# Mutating a minibinder against a type I restriction enzyme S subunit

The starting design was a helical minibinder of 69 residues that laid its third helix across strands and adjoining loops of its target, the S subunit of a bacterial type I restriction enzyme (possibly a single domain of it). All structures and binding outcomes here were estimated computationally, and none has been measured.

Target sequence: MGDVQALRKALSAGIDQRHHYLAVQLDYETSEHAGAGGMFQVISLEDEDGKDFTHLVDQGQHYASLDELKDDIASALKVEAGQVELEVV

Starting binder: MSDREALRRFFEGVPESTIRRIRTLLRAGDPEGDRLLRFYTRVFLKQNGIAESSLDRLFRVFRAAILAQ

The two are predicted to dock like this:
């Protein structure tokens, strides 16, 4: 009785349910000068420990919204967009 | 910045739903609560120009305040 339920619980905990929290610095000025006003590029991404994750994105890419950025980060991490939480710093 | 002012700014700047989520996780003993609080504490430091050396101290201050609710 408990073995199957315990295994399912352990597998659910091991399934990629991990949230990724990333503080993001944005560059609106470079996008403005490049003719992409209202958009931004990523300066940096850092997690809750200050670890650098900037390599997850192309810093030369112009994004129109944080949702677009979140989608790219989630794709690079191979997780769902709802598992990525961003805060602008 | 004093701890009183830091508390005021932190609770003004973090959505109440996020505070409740952190509290629920902390009270459940889920390590995700500390991850999430550490993240928002780090964001707070960066937004207010506060040195990284203050992170552990402010984390503990905010943690105690959240749990006091």
């Amino acid at each position: 009785m408990g073995d199957v339920q315990a295994l399912r619980k352990a597998l659910s905990a091991g399934i990629d349910q991990r949230h990724h929290y990333l503080a993001v610095q944005l560059d609106y000025e470079t996008s403005e000068h490049a003719g992409a006003g209202g958009m931004f590029q990523v300066i940096s991404l850092e997690d809750e420990d200050g670890k650098d994750f900037t390599h997850l994105v192309d810093q030369g890419q112009h994004y129109a919204s944080l949702d677009e950025l979140k989608d790219d980060i989630a794709s690079a991490l191979k997780v769902e967009a709802g598992q990525v939480e961003l805060e602008v710093v | 910045m004093s701890d009183r002012e830091a508390l005021r700014r932190f609770f003004e700047g973090v959505p109440e739903s996020t505070i409740r989520r952190i509290r629920t996780l902390l009270r459940a003993g889920d390590p995700e609560g500390d991850r999430l609080l550490r993240f928002y504490t780090r964001v707070f430091l960066k937004q207010n120009g506060i040195a990284e050396s203050s992170l552990d101290r402010l984390f503990r201050v905010f943690r105690a305040a959240i749990l006091a609710q």

At the centre of the interface, binder F39 rested against target Y21, L22, A23, E48 and E87. To one side, binder R21, E32, R35 and L36 gathered around target Y21, with R21 and R35 also forming salt bridges to target E85 and E48, respectively. Binder R38 touched target E48, and binder R42 lay along the loop from E48 to G50. Further along the helix, binder K46 paired with target E46, while binder Y40, V43 and Q47 covered the end of the target chain, E87 to V89.

Each candidate was made from the best design at that point, which I call the parent sequence. All mutations were in the binder.

## F39->W

Relative to the parent sequence, F39->W greatly weakened the predicted association with the target. The phenylalanine had sat in the middle of the site, between target Y21, A23, E48 and E87. With tryptophan there, the binder could not be placed reliably, which suggests that the larger ring was hard to accommodate. F39 stayed.

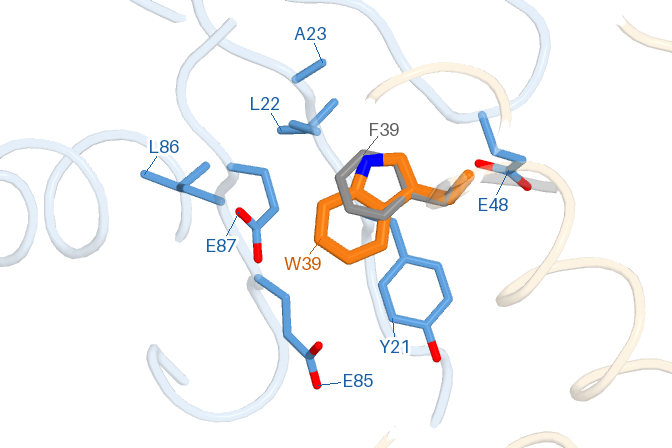
F39->W, with the old side chain in gray, the new one in orange and target residues, including Y21, A23, E48 and E87, in blue. Only one of the repeated predictions is pictured each time, with dashes for its possible hydrogen bonds; the text counts only contacts that most of the models share.

## Q47->R

In silico, Q47->R was expected to raise affinity for the target. The glutamine, on helix 3, had hydrogen-bonded to the backbone of target V88 and leaned against V89. Arginine preserved both interactions and added a salt bridge to target E87. Its long, flexible side chain probably allowed it to keep donating to the backbone while bringing a positive charge to the carboxylate. R47 was carried forward.

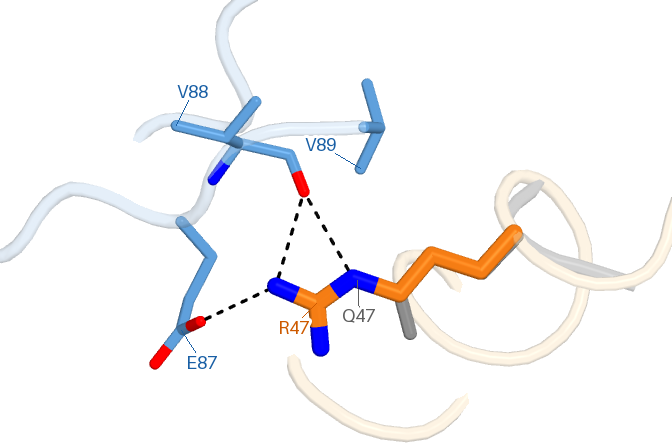
Q47->R beside target E87, V88 and V89.

## F39->L

F39->L was a probable impairment to binding. Leucine still met target Y21, L22 and A23, but no longer reached E48 or E87, and a new contact between binder V43 and target A23 did not make up the difference. Hydrophobicity alone was apparently insufficient here, perhaps because it takes a broad, flat ring to span the site. The mutation was dropped.

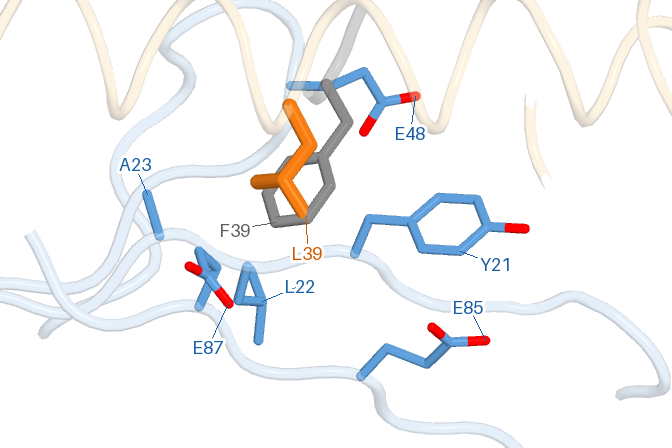
F39->L among target Y21, L22, A23, E48 and E87.

## R42->H and K46->M

In the modelled complex, the variant with R42->H and K46->M bound far less favorably than the parent sequence. Binder R42 had hydrogen-bonded to the backbone of target E48 and stretched along D49 and G50. Histidine still touched E48, but hydrogen-bonded to target E46 instead. Methionine contacted target Q25 and V89 and gave up the lysine's salt bridge to E46.

Binder R38 gained a salt bridge to target D49, yet removing two positive charges from this acidic patch likely cost more. Neither mutation was kept.

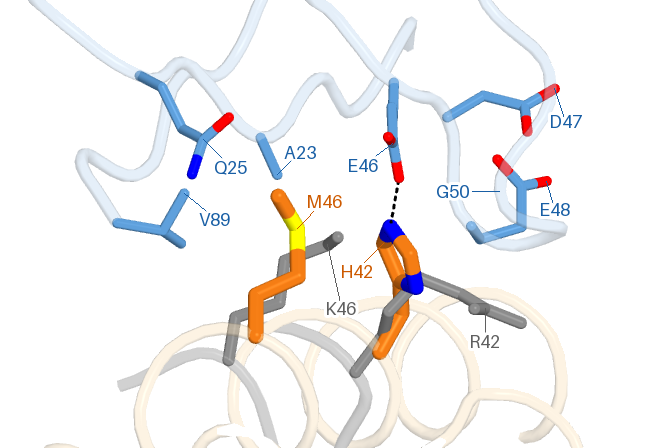
R42->H and K46->M near target Q25, E46, E48 and V89.

## D56->E

Under D56->E, predicted binding was essentially unaffected. Position 56 lay on helix 4, and neither aspartate nor glutamate made a lasting contact with the target. Lengthening a side chain away from the interface, with its charge preserved, presumably changed little that the target could sense. The parent sequence kept D56.

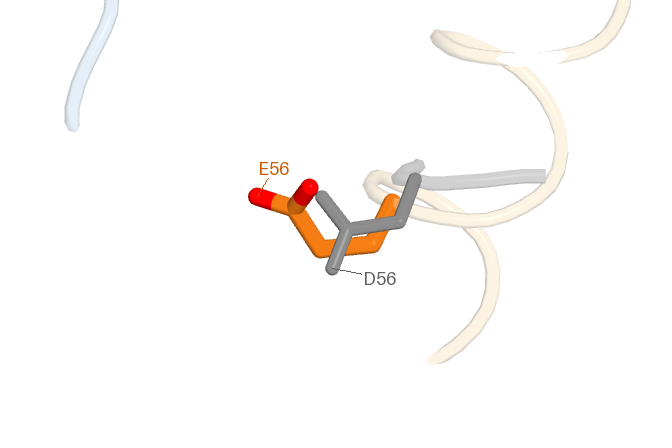
D56->E, with no target residue close enough to be drawn.

## R42->H and K46->L

With R42->H and K46->L together, computed binding moved downward. Histidine again hydrogen-bonded to target E46, and it also touched E48 and G50, but the arginine's bond to the loop backbone was gone. Leucine retained the contact with target V89 and had no charge to offer E46. Binder R38 once more paired with target D49.

The loss was smaller than with methionine at position 46, for reasons the contacts did not make clear. This pair was also set aside.

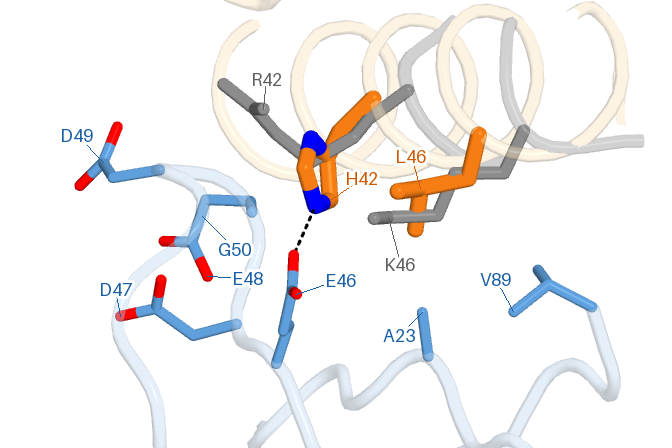
R42->H and K46->L near target E46, E48, D49, G50 and V89.

## K46->A

Compared with the parent sequence, K46->A weakened the modelled association. Alanine still touched target V89, so the evident loss was the salt bridge to target E46. This single mutation showed that the lysine contributed independently of any change at position 42. Alanine, leucine and methionine all kept the V89 contact, which points to charge as the likely reason. K46 was retained.

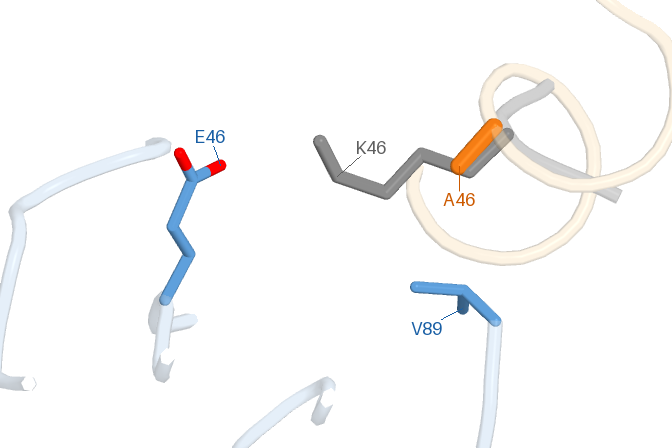
K46->A beside target E46 and V89.

## F39->W with R47 in place

On the parent sequence that now carried R47, F39->W was predicted to lower affinity sharply. This time the binder could be placed, and the indole touched target Y21, L22, E48 and E87, picking up E85 and L86 but losing A23. I infer that it could not settle where the phenyl ring had, and that touching new residues was no substitute for that fit. With both larger and smaller replacements faring worse, F39 remained.

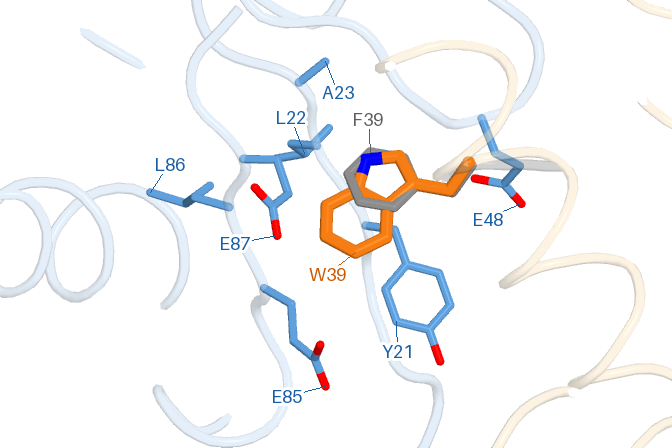
F39->W among target Y21, L22, A23, E85, L86 and E87.

## Y40->R and S54->D

Together, Y40->R and S54->D were a probable improvement in binding. The tyrosine on helix 3 had lain against target E87 and hydrogen-bonded to it. Arginine kept the packing and replaced the hydrogen bond with a salt bridge. On helix 4, neither serine nor aspartate at position 54 engaged the target consistently.

Position 40 seems the likelier source of the gain, since it faced the acidic target surface directly, but the two changes came together and neither can be given the credit alone. Both entered the parent sequence, alongside R47.

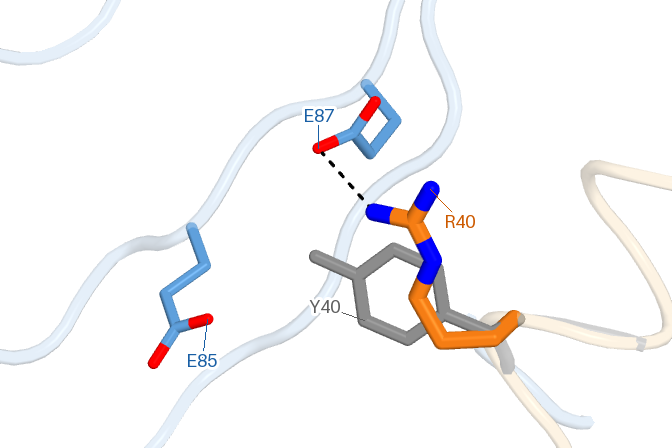
Y40->R beside target E85 and E87.

## E32->F and L36->A

The variant carrying E32->F and L36->A was modelled as binding much less favorably than the parent sequence. Both helix 3 positions had pressed against target Y21, and E32 had also hydrogen-bonded to it. Phenylalanine kept the contact but could not form that bond, and alanine only grazed the tyrosine.

The disturbance spread to helix 2, where binder R21 lost its hydrogen bond to target Y21 and its salt bridge to E85, although binder R40 now paired with E85. The residues around the tyrosine seem to have worked as a group. Both mutations were discarded.

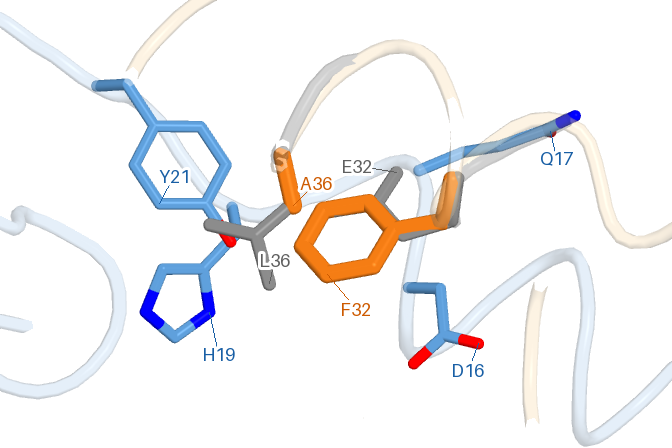
E32->F and L36->A near target H19 and Y21, with the old binder laid onto the new pose.

## R38->H and R42->V

Under R38->H and R42->V, predicted binding was far worse. Both helix 3 arginines had contacted target E48, and R42 had hydrogen-bonded to the backbone of E48 and D49. No trustworthy arrangement emerged for this candidate, so there were no new contacts to read. Valine is short and has no side-chain hydrogen-bond donor, and histidine is mostly neutral, so the grip on the acidic loop was plausibly lost. The arginines stayed.

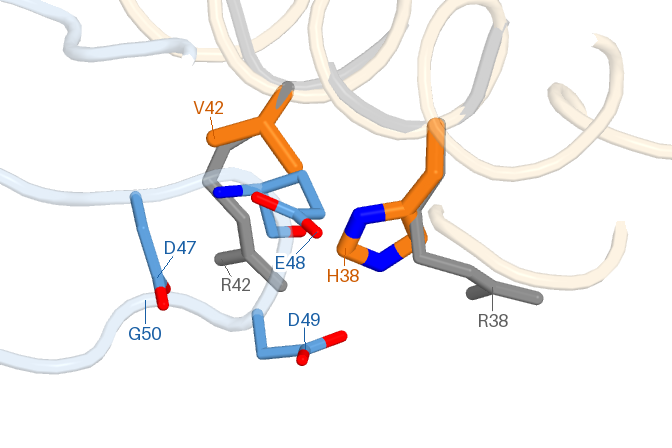
R38->H and R42->V near target D47, E48, D49 and G50, with the variant laid onto the earlier design's pose.

## R42->G and V43->F

For R42->G with V43->F, the predicted direction of binding was steeply downward. Binder R42 had followed the target loop, while V43 had nestled against target E87 and V89. The candidate found no well-defined position on the target. Glycine removes the side chain and tends to loosen a helix, and phenylalanine may have crowded a space suited to valine, so either or both could have been responsible. Neither was adopted.

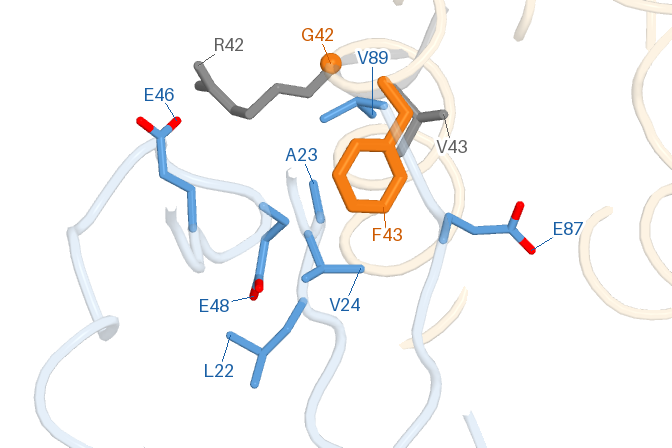
R42->G and V43->F near target A23, E46, E48, E87 and V89, with the variant superposed on the earlier design's pose.

## R47->Y

Relative to the parent sequence, R47->Y severely weakened the computed association. The arginine had bridged to target E87, bonded to the V88 backbone and lain against V89, whereas tyrosine held no persistent contact at all. Since glutamine had also reached that backbone, the position appeared to suit a flexible hydrogen-bond donor better than a rigid ring. R47 was kept.

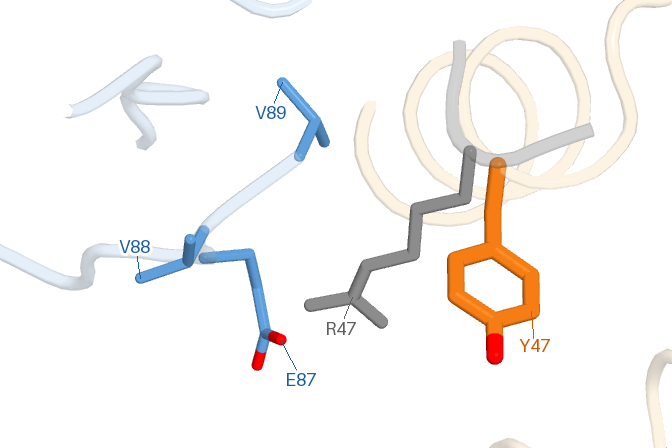
R47->Y beside target E87, V88 and V89.

## R40->P

In silico, R40->P was expected to lower affinity by a large margin. The arginine's contact and salt bridge with target E87 were removed, and the binder's placement became uncertain. Proline lacks the backbone amide hydrogen that a helix needs, so it probably distorted helix 3, which carried nearly the whole interface. The parent sequence was unchanged.

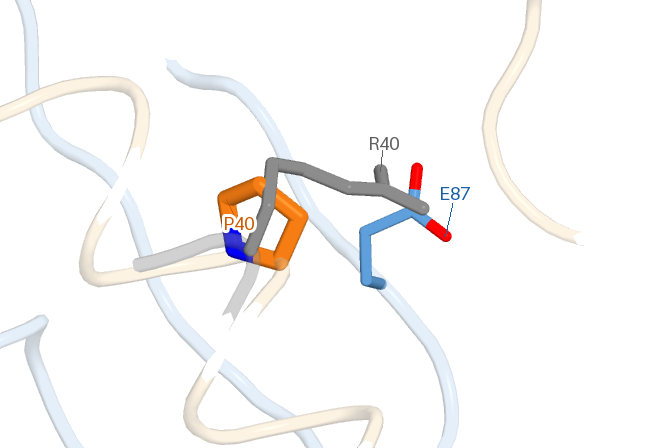
R40->P beside target E87, with the variant laid onto the earlier design's pose.

## R38->L and R40->F

The combination of R38->L and R40->F was a probable impairment in the modelled complex. Leucine still touched target E48 and phenylalanine still touched target E87, but the salt bridge from position 40 was gone. Setting nonpolar groups against two carboxylates likely preserved the packing while sacrificing polar complementarity, though the share of each mutation could not be separated. Neither was carried forward.

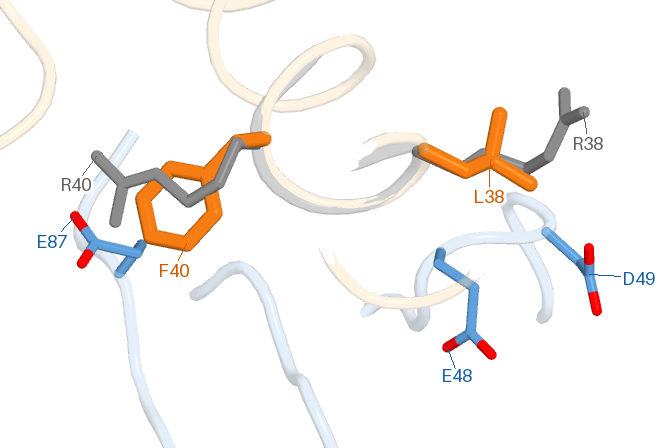
R38->L and R40->F near target E48, D49 and E87.

## R40->H

In the predicted complex, the R40->H variant bound about as favorably as the parent sequence. Histidine stayed against target E87 without forming a salt bridge. That bridge therefore looked dispensable, perhaps because binder R47 could pair with the same glutamate, and it is unlikely to be the whole explanation for the earlier gain from Y40->R and S54->D. With no advantage to histidine, R40 stayed.

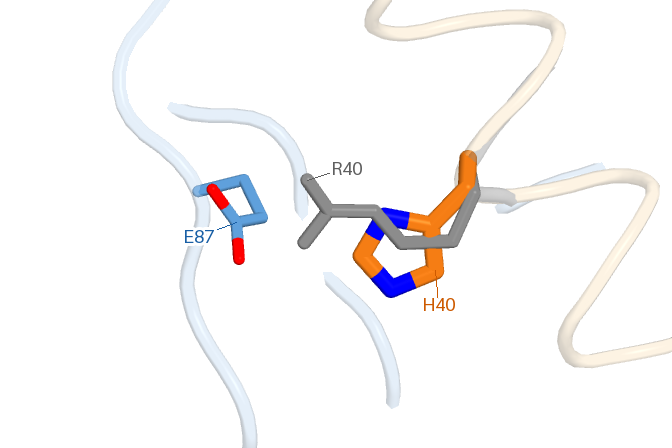
R40->H beside target E87.

## The final design and what the target favored

The best design carried Q47->R, Y40->R and S54->D. It was predicted to bind far better than the starting design, with a confidently modelled interface.

Final binder: MSDREALRRFFEGVPESTIRRIRTLLRAGDPEGDRLLRFRTRVFLKRNGIAESDLDRLFRVFRAAILAQ

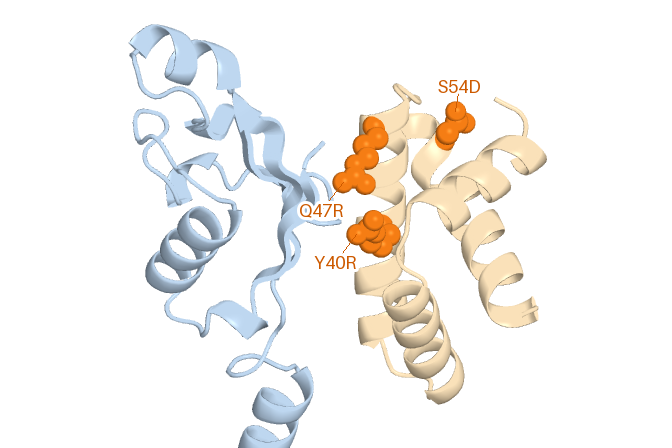
The whole final complex, with the target in pale blue, the binder in pale orange and the side chains that differ from the start as orange spheres.

The predictions favored an intact helix 3 with a closely fitted hydrophobic centre and basic side chains facing the target's acidic residues. Phenylalanine suited binder position 39 better than leucine or tryptophan. Lysine was preferred at 46, opposite target E46, and arginine at 47, where it reached both target E87 and the V88 backbone. Position 40 accepted arginine or histidine.

On the less direct evidence of paired mutations, the predictions also favored keeping binder R38 and R42 on the target's E48 loop, a compact valine at 43, and binder E32 and L36 alongside R21 around target Y21. They argued against proline in the binding helix, bulky replacement rings at 39 or 47, and exchanging the charged residues along the interface for nonpolar ones, even where the new side chain still touched the target.